Engineer: How does an antibody grip a surface that mixes charged helices with hydrophobic patches and exposed backbone? That is the problem at this site on a heavy-metal-associated domain-containing protein from Georgenia.

Target: MTTTAATRSVFRAEGFSCPSCVAAIEKQVGRLPGVAGVSVKFASGRVEVDHLPDVVTTDEIVTAIGRAGYKAALSAF

Starting Fv: VH: EVQLVESGGGLVQPGGSLRLSCAASGLTLSYNYMRWVRQAPGKGLEWVSLIRILGKTHYADSVKGRFIISRHNSKNILYLQMNSLRAEDTAVYFCARVQGLFDKEVWGQGTAVTVSA VL: DIQLTQSPSFLSASVGDRVTITCRASQGIGKWLAWYQQKPGRAPKLLIYAASNLESGVPSRFSGSGSGTVFTLTISSLQPEDFATYYCQQKYGKSGTFGQGTKLEIK

Co-folded model of the target and the binder:
């Protein structure tokens, strides 16, 4: 019986000016429990996060990206 | 570098109240999931409570309705308000930062609470 | 809540022995399981995270395996400093529950 499965959520972050923002976002999001992986595409601002939604929600991920200095919103793509 | 220091433990009568504090340095509490874990004398570890980065809280069934986890972000202090204390709440209480993908788990050294008639 | 049951609850072994401790979860938890060592009067120390990853600074004689519902912690050649109580913890749910512990004593 499974109550929670890992999910991939996609966000778009704005304000990228250099490659160091990749590491900043990865650090802030990756510190959240229940995150299995973070992938940041510098050119598009696309942030993909594999996570357990019962442990860490998309709103918390958006907040963590904001803590890295970048505004973000959940994206369909 | 990262350090958690618990305080506020002591002796209290059944039905009494006590507030534990966990002062954090080298980390920002509001950026981290923080938890309380307790250990009764000679017994195992028991998860007590969790506070998430947006402030949502979770509690073990054994303490739900009696204990309140909270934090003061500008002071960087985590709290556990313990009300309606019972003998079975006697334990050492640890605060901890929950491990993330890139961050080590950090524990305090604990503060002792004794609930005795 | 997700329940974790450790076996054995108590283990007596000699220096140099290979010991194995098992943790069983009440539901599938993927690889979201951690192992801790605790000595009397001290905070727990993380040994293994995500079922099989060794925390930095932990001796290589410690290893973890398993996924789903059954997990093992193995000490390949027991040292005097390894006498302690060992706990598993699930990190799959919001509660973060622990197993009841396994006390490892020297014989």
């Amino acid at each position: 019986m499974t109550t929670t499965a890992a999910t991939r959520s996609v966000f778009r972050a704005e304000g990228f000016s250099c490659p160091s923002c990749v590491a900043a976002i990865e650090k802030q999001v990756g510190r959240l429990p229940g995150v299995a992986g973070v992938s940041v595409k510098f050119a598009s601002g696309r942030v993909e996060v594999d996570h357990l939604p019962d442990v860490v929600t998309t709103d918390e991920i958006v907040t963590a990206i904001g803590r890295a200095g970048y505004k973000a919103a959940l994206s369909a793509f | 570098e990262v350090q958690l220091v618990e305080s506020g433990g002591g002796l209290v009568q059944p039905g009494g109240s006590l507030r534990l504090s966990c002062a954090a340095s080298g980390l920002t509490l509001s950026y981290n999931y923080m938890r309380w874990v307790r250990q009764a004398p000679g017994k195992g570890l028991e998860w007590v409570s969790l506070i998430r980065i947006l402030g949502k809280t979770h509690y073990a069934d054994s303490v739900k309705g009696r204990f309140i986890i909270s934090r003061h972000n500008s002071k960087n202090i985590l709290y556990l308000q313990m009300n309606s204390l019972r003998a079975e709440d006697t334990a050492v209480y640890f605060c901890a930062r929950v491990q993330g993908l890139f961050d080590k788990e950090v524990w305090g050294q604990g503060t002792a609470v004794t609930v005795s008639a | 809540d997700i329940q974790l049951t450790q076996s054995p609850s108590f283990l007596s072994a000699s220096v140099g022995d290979r010991v194995t401790i098992t943790c069983r979860a009440s539901q599938g938890i993927g690889k979201w399981l951690a192992w801790y060592q605790q000595k009397p009067g001290r905070a727990p120390k993380l040994l293994i995270y995500a079922a099989s990853n060794l925390e930095s600074g932990v001796p290589s004689r410690f290893s973890g395996s398993g996924s789903g519902t059954v997990f093992t912690l193995t000490i390949s050649s027991l040292q005097p400093e390894d006498f302690a109580t060992y706990y598993c913890q699930q990190k799959y749910g919001k509660s973060g529950t622990f197993g009841q512990g396994t006390k490892l004593e020297i014989k």

Analyst: It needs to cover the nonpolar parts while finding partners for any polar groups it buries. The structures and binding effects here are a model's predictions, presumably reasonable but unmeasured. Numbering is sequential along each chain. HC and LC mark the antibody's heavy and light chains, and unmarked residues are the target's.

Engineer: What does HC S30K/Y31L do to the starting design?

Analyst: HC S30 grazes R67, and HC Y31 rests against it. The modelled interaction gets much weaker, with no reliable placement of the antibody. Lysine may repel R67, and leucine lacks a flat ring to lay against arginine.

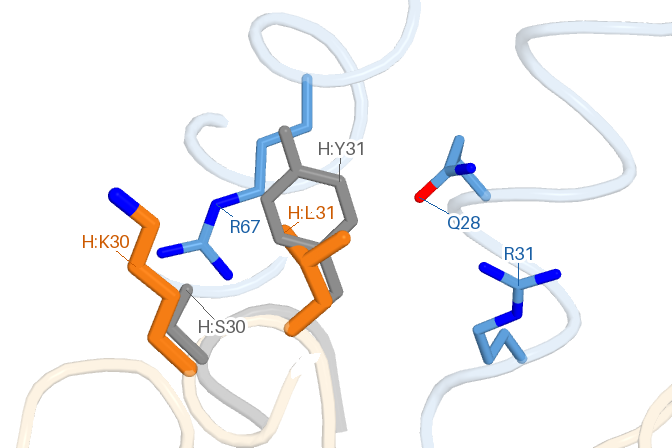
HC S30K/Y31L near target Q28, R31 and R67, with old side chains gray, new ones orange and target residues blue. These views use one predicted model apiece and draw its polar contacts as dashes; the text counts only contacts that most of the models share.

Engineer: And HC I53V/L101F?

Analyst: HC I53 sits against L32, E60 and T63. HC L101 touches G30 and A36 and forms a backbone hydrogen bond with G30. This candidate is far weaker in the model, and its position is uncertain. Valine may underfill one spot while phenylalanine crowds the other.

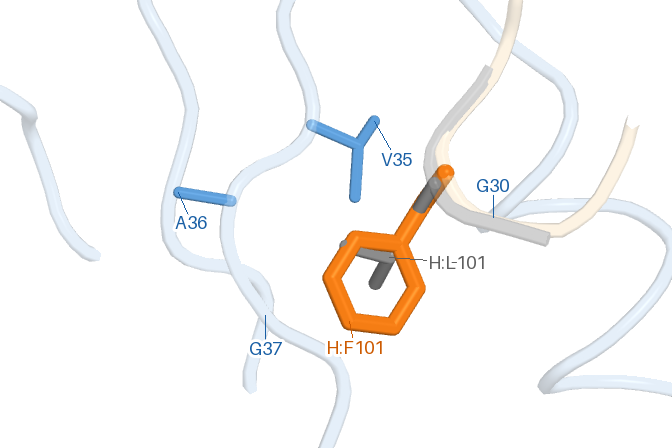
HC L101F beside target G30, V35, A36 and G37.

Engineer: What about HC Y33D/R52K/L54F?

Analyst: HC Y33 covers L32, P33 and E60, HC R52 forms a salt bridge with E60, and both hydrogen-bond to E60 or the V55 backbone, the tyrosine to each. HC L54 lies along D59, E60 and T63. Predicted binding falls sharply, leaving no trustworthy arrangement. Aspartate beside E60 is a plausible culprit, though the mutations cannot be separated.

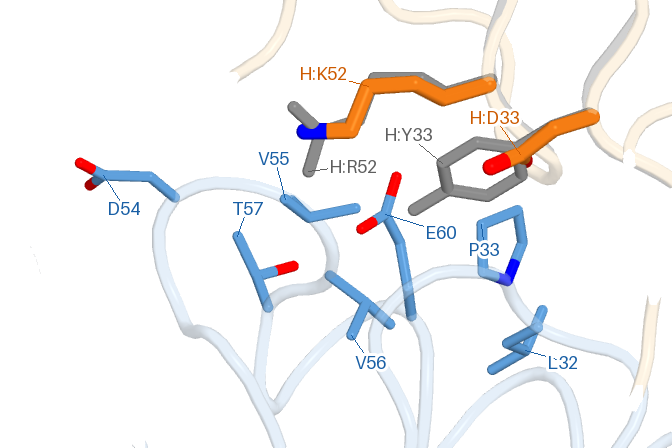
HC Y33D/R52K laid onto the earlier design's pose, near target L32, P33, V55 and E60.

Engineer: How does LC Q27L/Y92L fare?

Analyst: LC Q27 has no lasting contact, while LC Y92 leans on L52. The modelled strength is about unchanged, so the starting design remains the current lead. LC L92 meets T2 and T4 instead, and LC W32 trades G34 and A36 for packing and a backbone hydrogen bond at T4. Gains and losses may cancel.

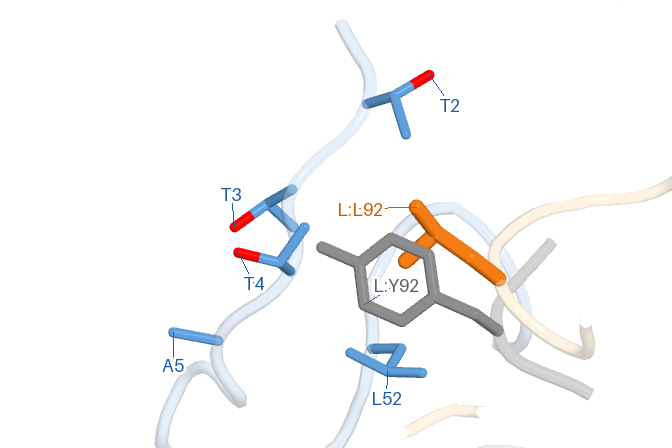
LC Y92L near target T2, T4, A5 and L52.

Engineer: What happens with HC K56R/LC Q27V?

Analyst: Neither original residue touches the target consistently. The modelled interaction gets stronger, and this becomes the current lead. The replacements make no steady contact either, so the contacts don't explain the gain.

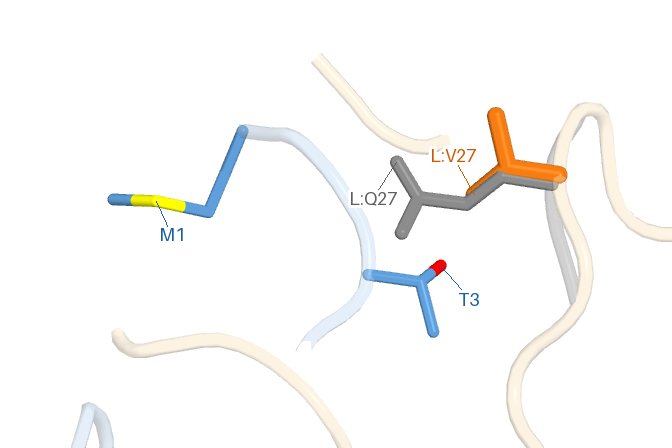
LC Q27V with target M1 and T3.

Engineer: And HC F102Y/LC K94R on that background?

Analyst: HC F102 lies against E26 and G30, and LC K94 just brushes D54. Together the mutations strengthen the modelled interaction, and both join the current lead. HC Y102 keeps those neighbours and adds a backbone-to-backbone hydrogen bond with G30, while LC R94 bonds to the D54 backbone. These bonds may outweigh small losses, such as HC L101 leaving A36.

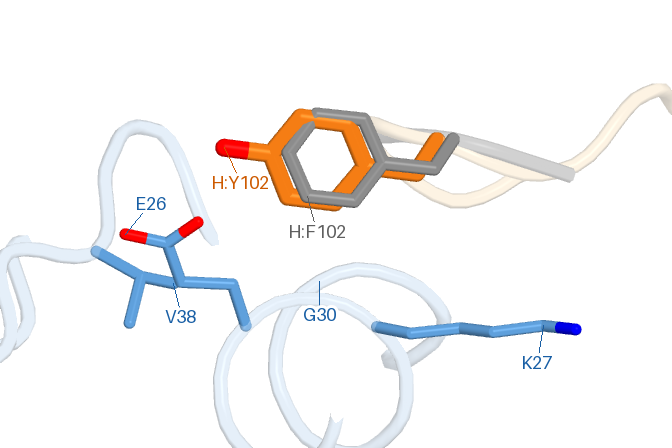
HC F102Y beside target E26, K27 and G30.

Engineer: What does HC Y31N/Y102F give?

Analyst: HC Y31 rests on R67, and HC Y102 has the E26 and G30 contacts just described. The result is a weaker modelled interaction. HC N31 still touches R67 and even hydrogen-bonds to it, but HC F102 lacks the backbone bond to G30. That loss, or the missing ring against R67, could be responsible.

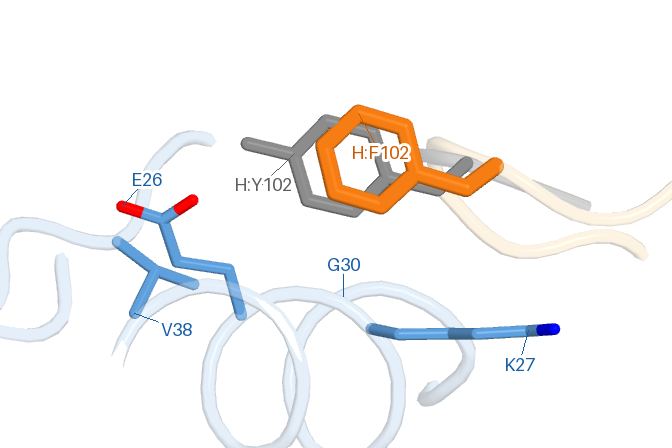
HC Y102F beside target E26, K27 and G30.

Engineer: How about HC L101F/LC K31Y?

Analyst: HC L101 touches G30 and bonds to its backbone, while LC K31 has no regular partner. In the model, binding weakens. HC F101 keeps its bond but shifts its packing to V35 and A36, and LC Y31 only skims A36. HC Y102 loses its own bond to G30, suggesting that the added bulk displaces the loop.

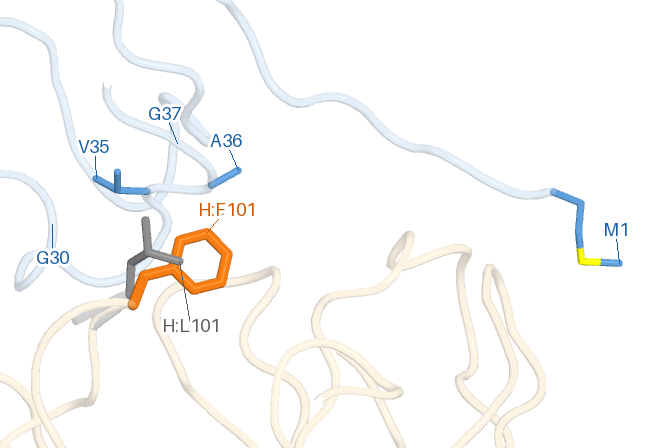
HC L101F near target G30, V35 and A36.

Engineer: What comes of HC R52I/LC K91A?

Analyst: HC R52 links E60 and the V55 backbone, whereas LC K91 hardly reaches L52 and V55. The modelled interaction becomes far weaker. HC I52 merely rests against E60, and LC A91 stays marginal. Extra packing appears elsewhere, but it apparently cannot replace a salt bridge and a hydrogen bond.

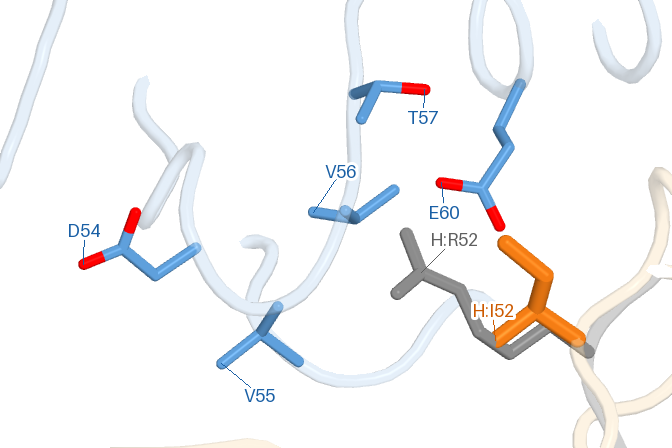
HC R52I near target D54, V55 and E60.

Engineer: And HC Y102L/LC Y92F?

Analyst: HC Y102 holds E26 and G30, and LC Y92 now lies on A5 and L52. Predicted strength drops steeply. Yet HC L102 keeps the same contacts, backbone bond included, and LC F92 only exchanges A5 for T4. Both positions lose a hydroxyl, but the contacts leave so large a drop unexplained.

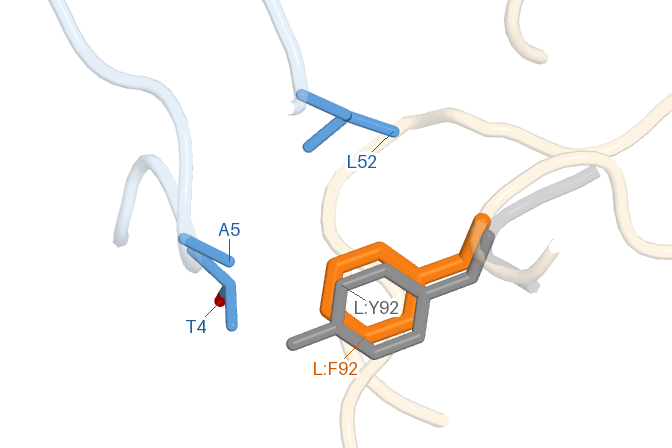
LC Y92F near target T4, A5 and L52.

Engineer: What about HC Y31N/L54N/L101V?

Analyst: The original residues cover R67, the D59, E60 and T63 patch, and G30, respectively. A much weaker modelled interaction follows, with no dependable docking. Trimming nonpolar surface at such separated points probably leaves too little holding the antibody in place.

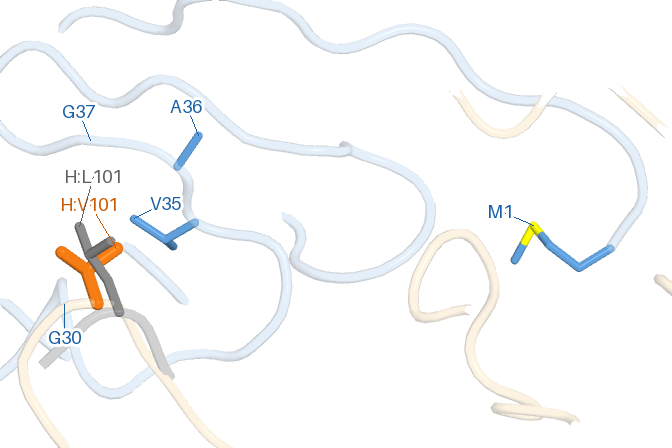
HC L101V near target G30, V35 and A36.

Engineer: How does HC L54Y/L101K/Y102F turn out?

Analyst: HC L54 lines the helix around E60, while HC L101 and HC Y102 both bond to the G30 backbone. The model predicts far weaker binding and cannot settle on a placement. Tyrosine may crowd the helix, and lysine brings positive charge to a stretch that already carries K27 and R31.

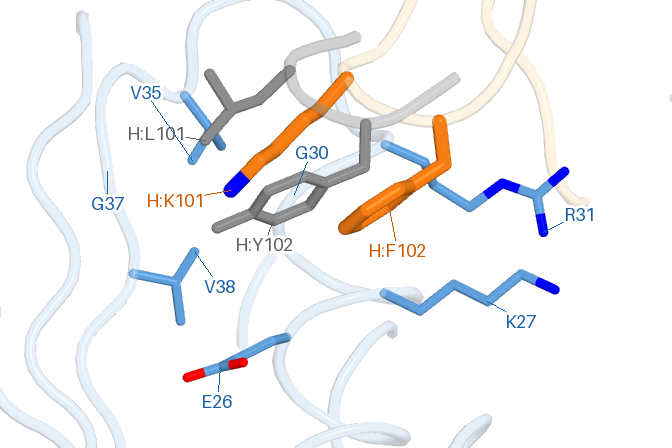
HC L101K/Y102F near target E26, K27, G30 and R31.

Engineer: What is the effect of HC Y33S/I53S?

Analyst: HC Y33 and HC I53 jointly cover L32 and E60, with the tyrosine also reaching P33 and V55. The modelled interaction weakens greatly, and the pose is unreliable. Serines are presumably too short to fill this central space.

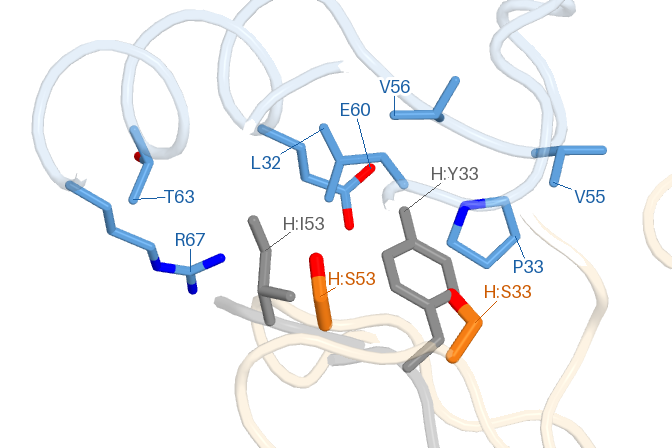
HC Y33S/I53S near target L32, P33, V55, E60 and T63.

Engineer: And HC Y33F/I53S/D103G?

Analyst: That changes the same pair, plus HC D103, which forms a salt bridge with R31. The modelled interaction gets weaker. HC F33 lies on P33, V56 and E60 without the tyrosine's hydrogen bonds, while HC S53 and HC G103 scarcely reach the target. The drop is smaller than for the previous candidate, suggesting that the ring itself is valuable, although HC D103G complicates the comparison.

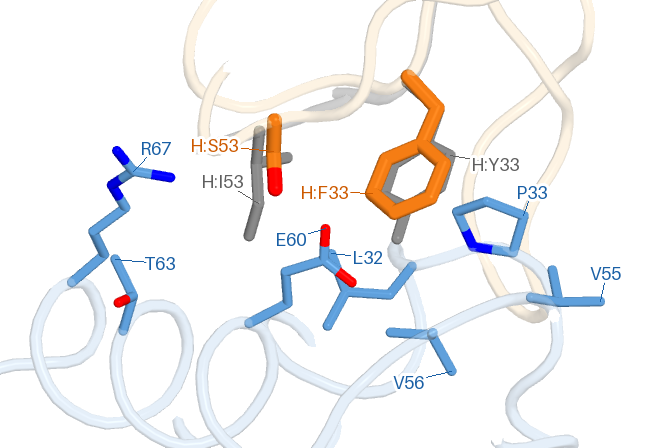
HC Y33F/I53S near target L32, P33, V56 and E60.

Engineer: What does HC S30Q/I53L do?

Analyst: In the current lead, the HC S30 backbone hydrogen-bonds to R67, and HC I53 contacts L32, E60 and T63. Modelled binding comes out weaker. HC Q30 loses its contact, and HC L53 moves from L32 toward R67. Despite some new contacts elsewhere, HC Y33 stops packing against E60 and HC Y102 loses its G30 bond. Isoleucine's particular branching may help seat the interface.

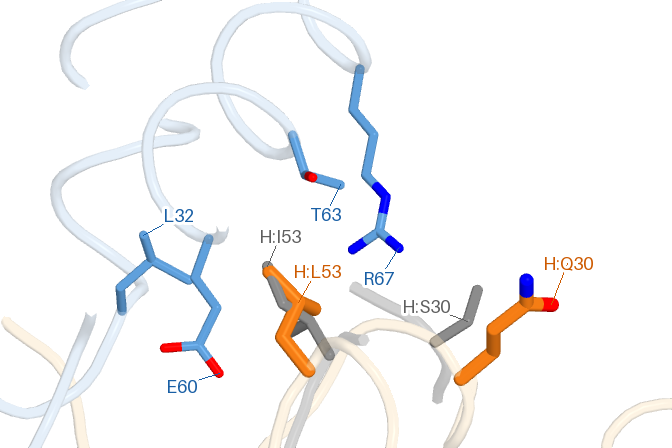
HC S30Q/I53L near target L32, E60, T63 and R67.

Engineer: How about HC I53Q/LC W32Y?

Analyst: HC I53 fills that spot by L32, and LC W32 spreads across G34, A36 and L52. This pair leaves the modelled interaction much weaker, with no credible pose. A polar amide likely suits L32 poorly, and tyrosine offers less surface than tryptophan.

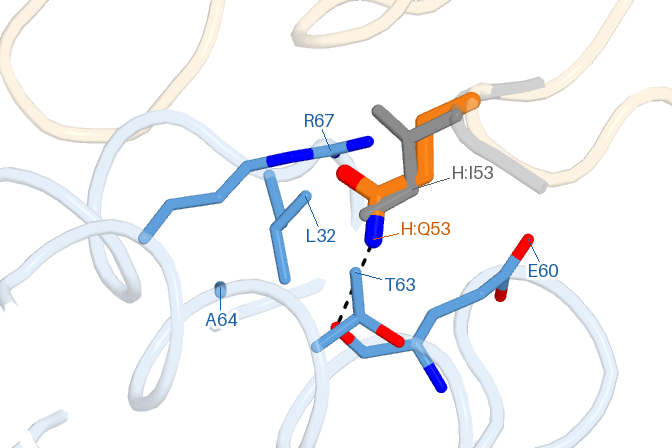
HC I53Q near target L32, E60, T63 and R67.

Engineer: What happens with HC Q99G/Y102T/LC G93S?

Analyst: HC Q99 grazes P33 and LC G93 grazes V55, while HC Y102 sits on E26 and G30. The modelled interaction strengthens, making this the current lead. HC T102 keeps the G30 backbone bond, packs against K27 and G30, and adds hydrogen bonds to the K27 and R31 backbones. The other new residues remain peripheral. A short hydroxyl side chain plausibly suits the exposed backbone at this helix end, and glycine may ease the loop's turn, but no mutation is isolated.

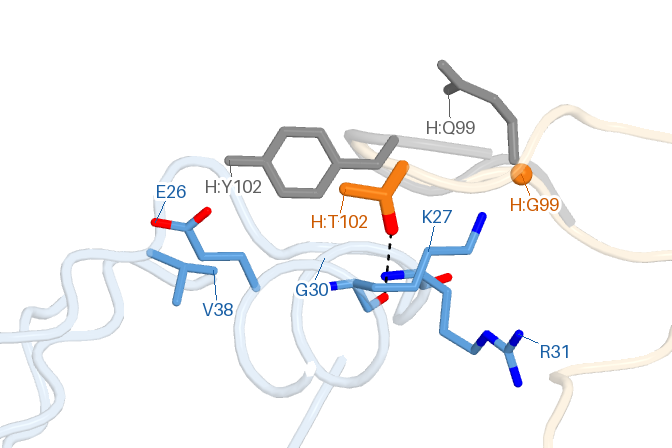
HC Q99G/Y102T near target E26, K27, G30 and R31.

Engineer: Which design is best overall?

Analyst: That last candidate, predicted to bind far more strongly than the start and with a confidently modelled interface. Relative to the start, it carries HC K56R/Q99G/F102T and LC Q27V/G93S/K94R.

Final Fv: VH: EVQLVESGGGLVQPGGSLRLSCAASGLTLSYNYMRWVRQAPGKGLEWVSLIRILGRTHYADSVKGRFIISRHNSKNILYLQMNSLRAEDTAVYFCARVGGLTDKEVWGQGTAVTVSA VL: DIQLTQSPSFLSASVGDRVTITCRASVGIGKWLAWYQQKPGRAPKLLIYAASNLESGVPSRFSGSGSGTVFTLTISSLQPEDFATYYCQQKYSRSGTFGQGTKLEIK

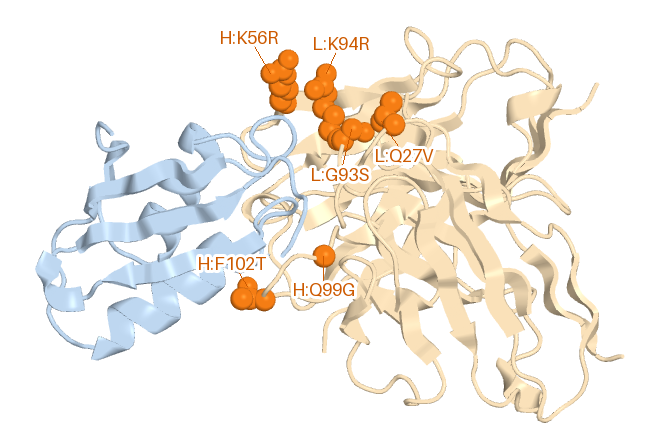
The final complex, with the target pale blue, the binder pale orange and side chains that differ from the start as orange spheres.

Engineer: So what does this target want from a binder?

Analyst: Around E60 and the V55 backbone, the predictions favor HC Y33, with both ring and hydroxyl, and the positively charged HC R52. Beside them, they favor aliphatic side chains of matching shape, HC I53 and HC L54, with HC Y31 and a small HC S30 at R67.

At the helix ending in G30 and R31, they favor leucine at HC 101, a small hydrogen-bonding threonine at HC 102, and the acidic HC D103, which pairs with K27 and R31 in the final design. LC W32 covers G34, A36 and L52, and LC Y92 adds packing, though that position appears more adaptable.

Because every candidate combines mutations, these preferences are inferences. The predictions argue against removing the partners of E60, shrinking or adding polarity to the packing residues at HC 53 and HC 54, and putting bulk or charge at HC 101.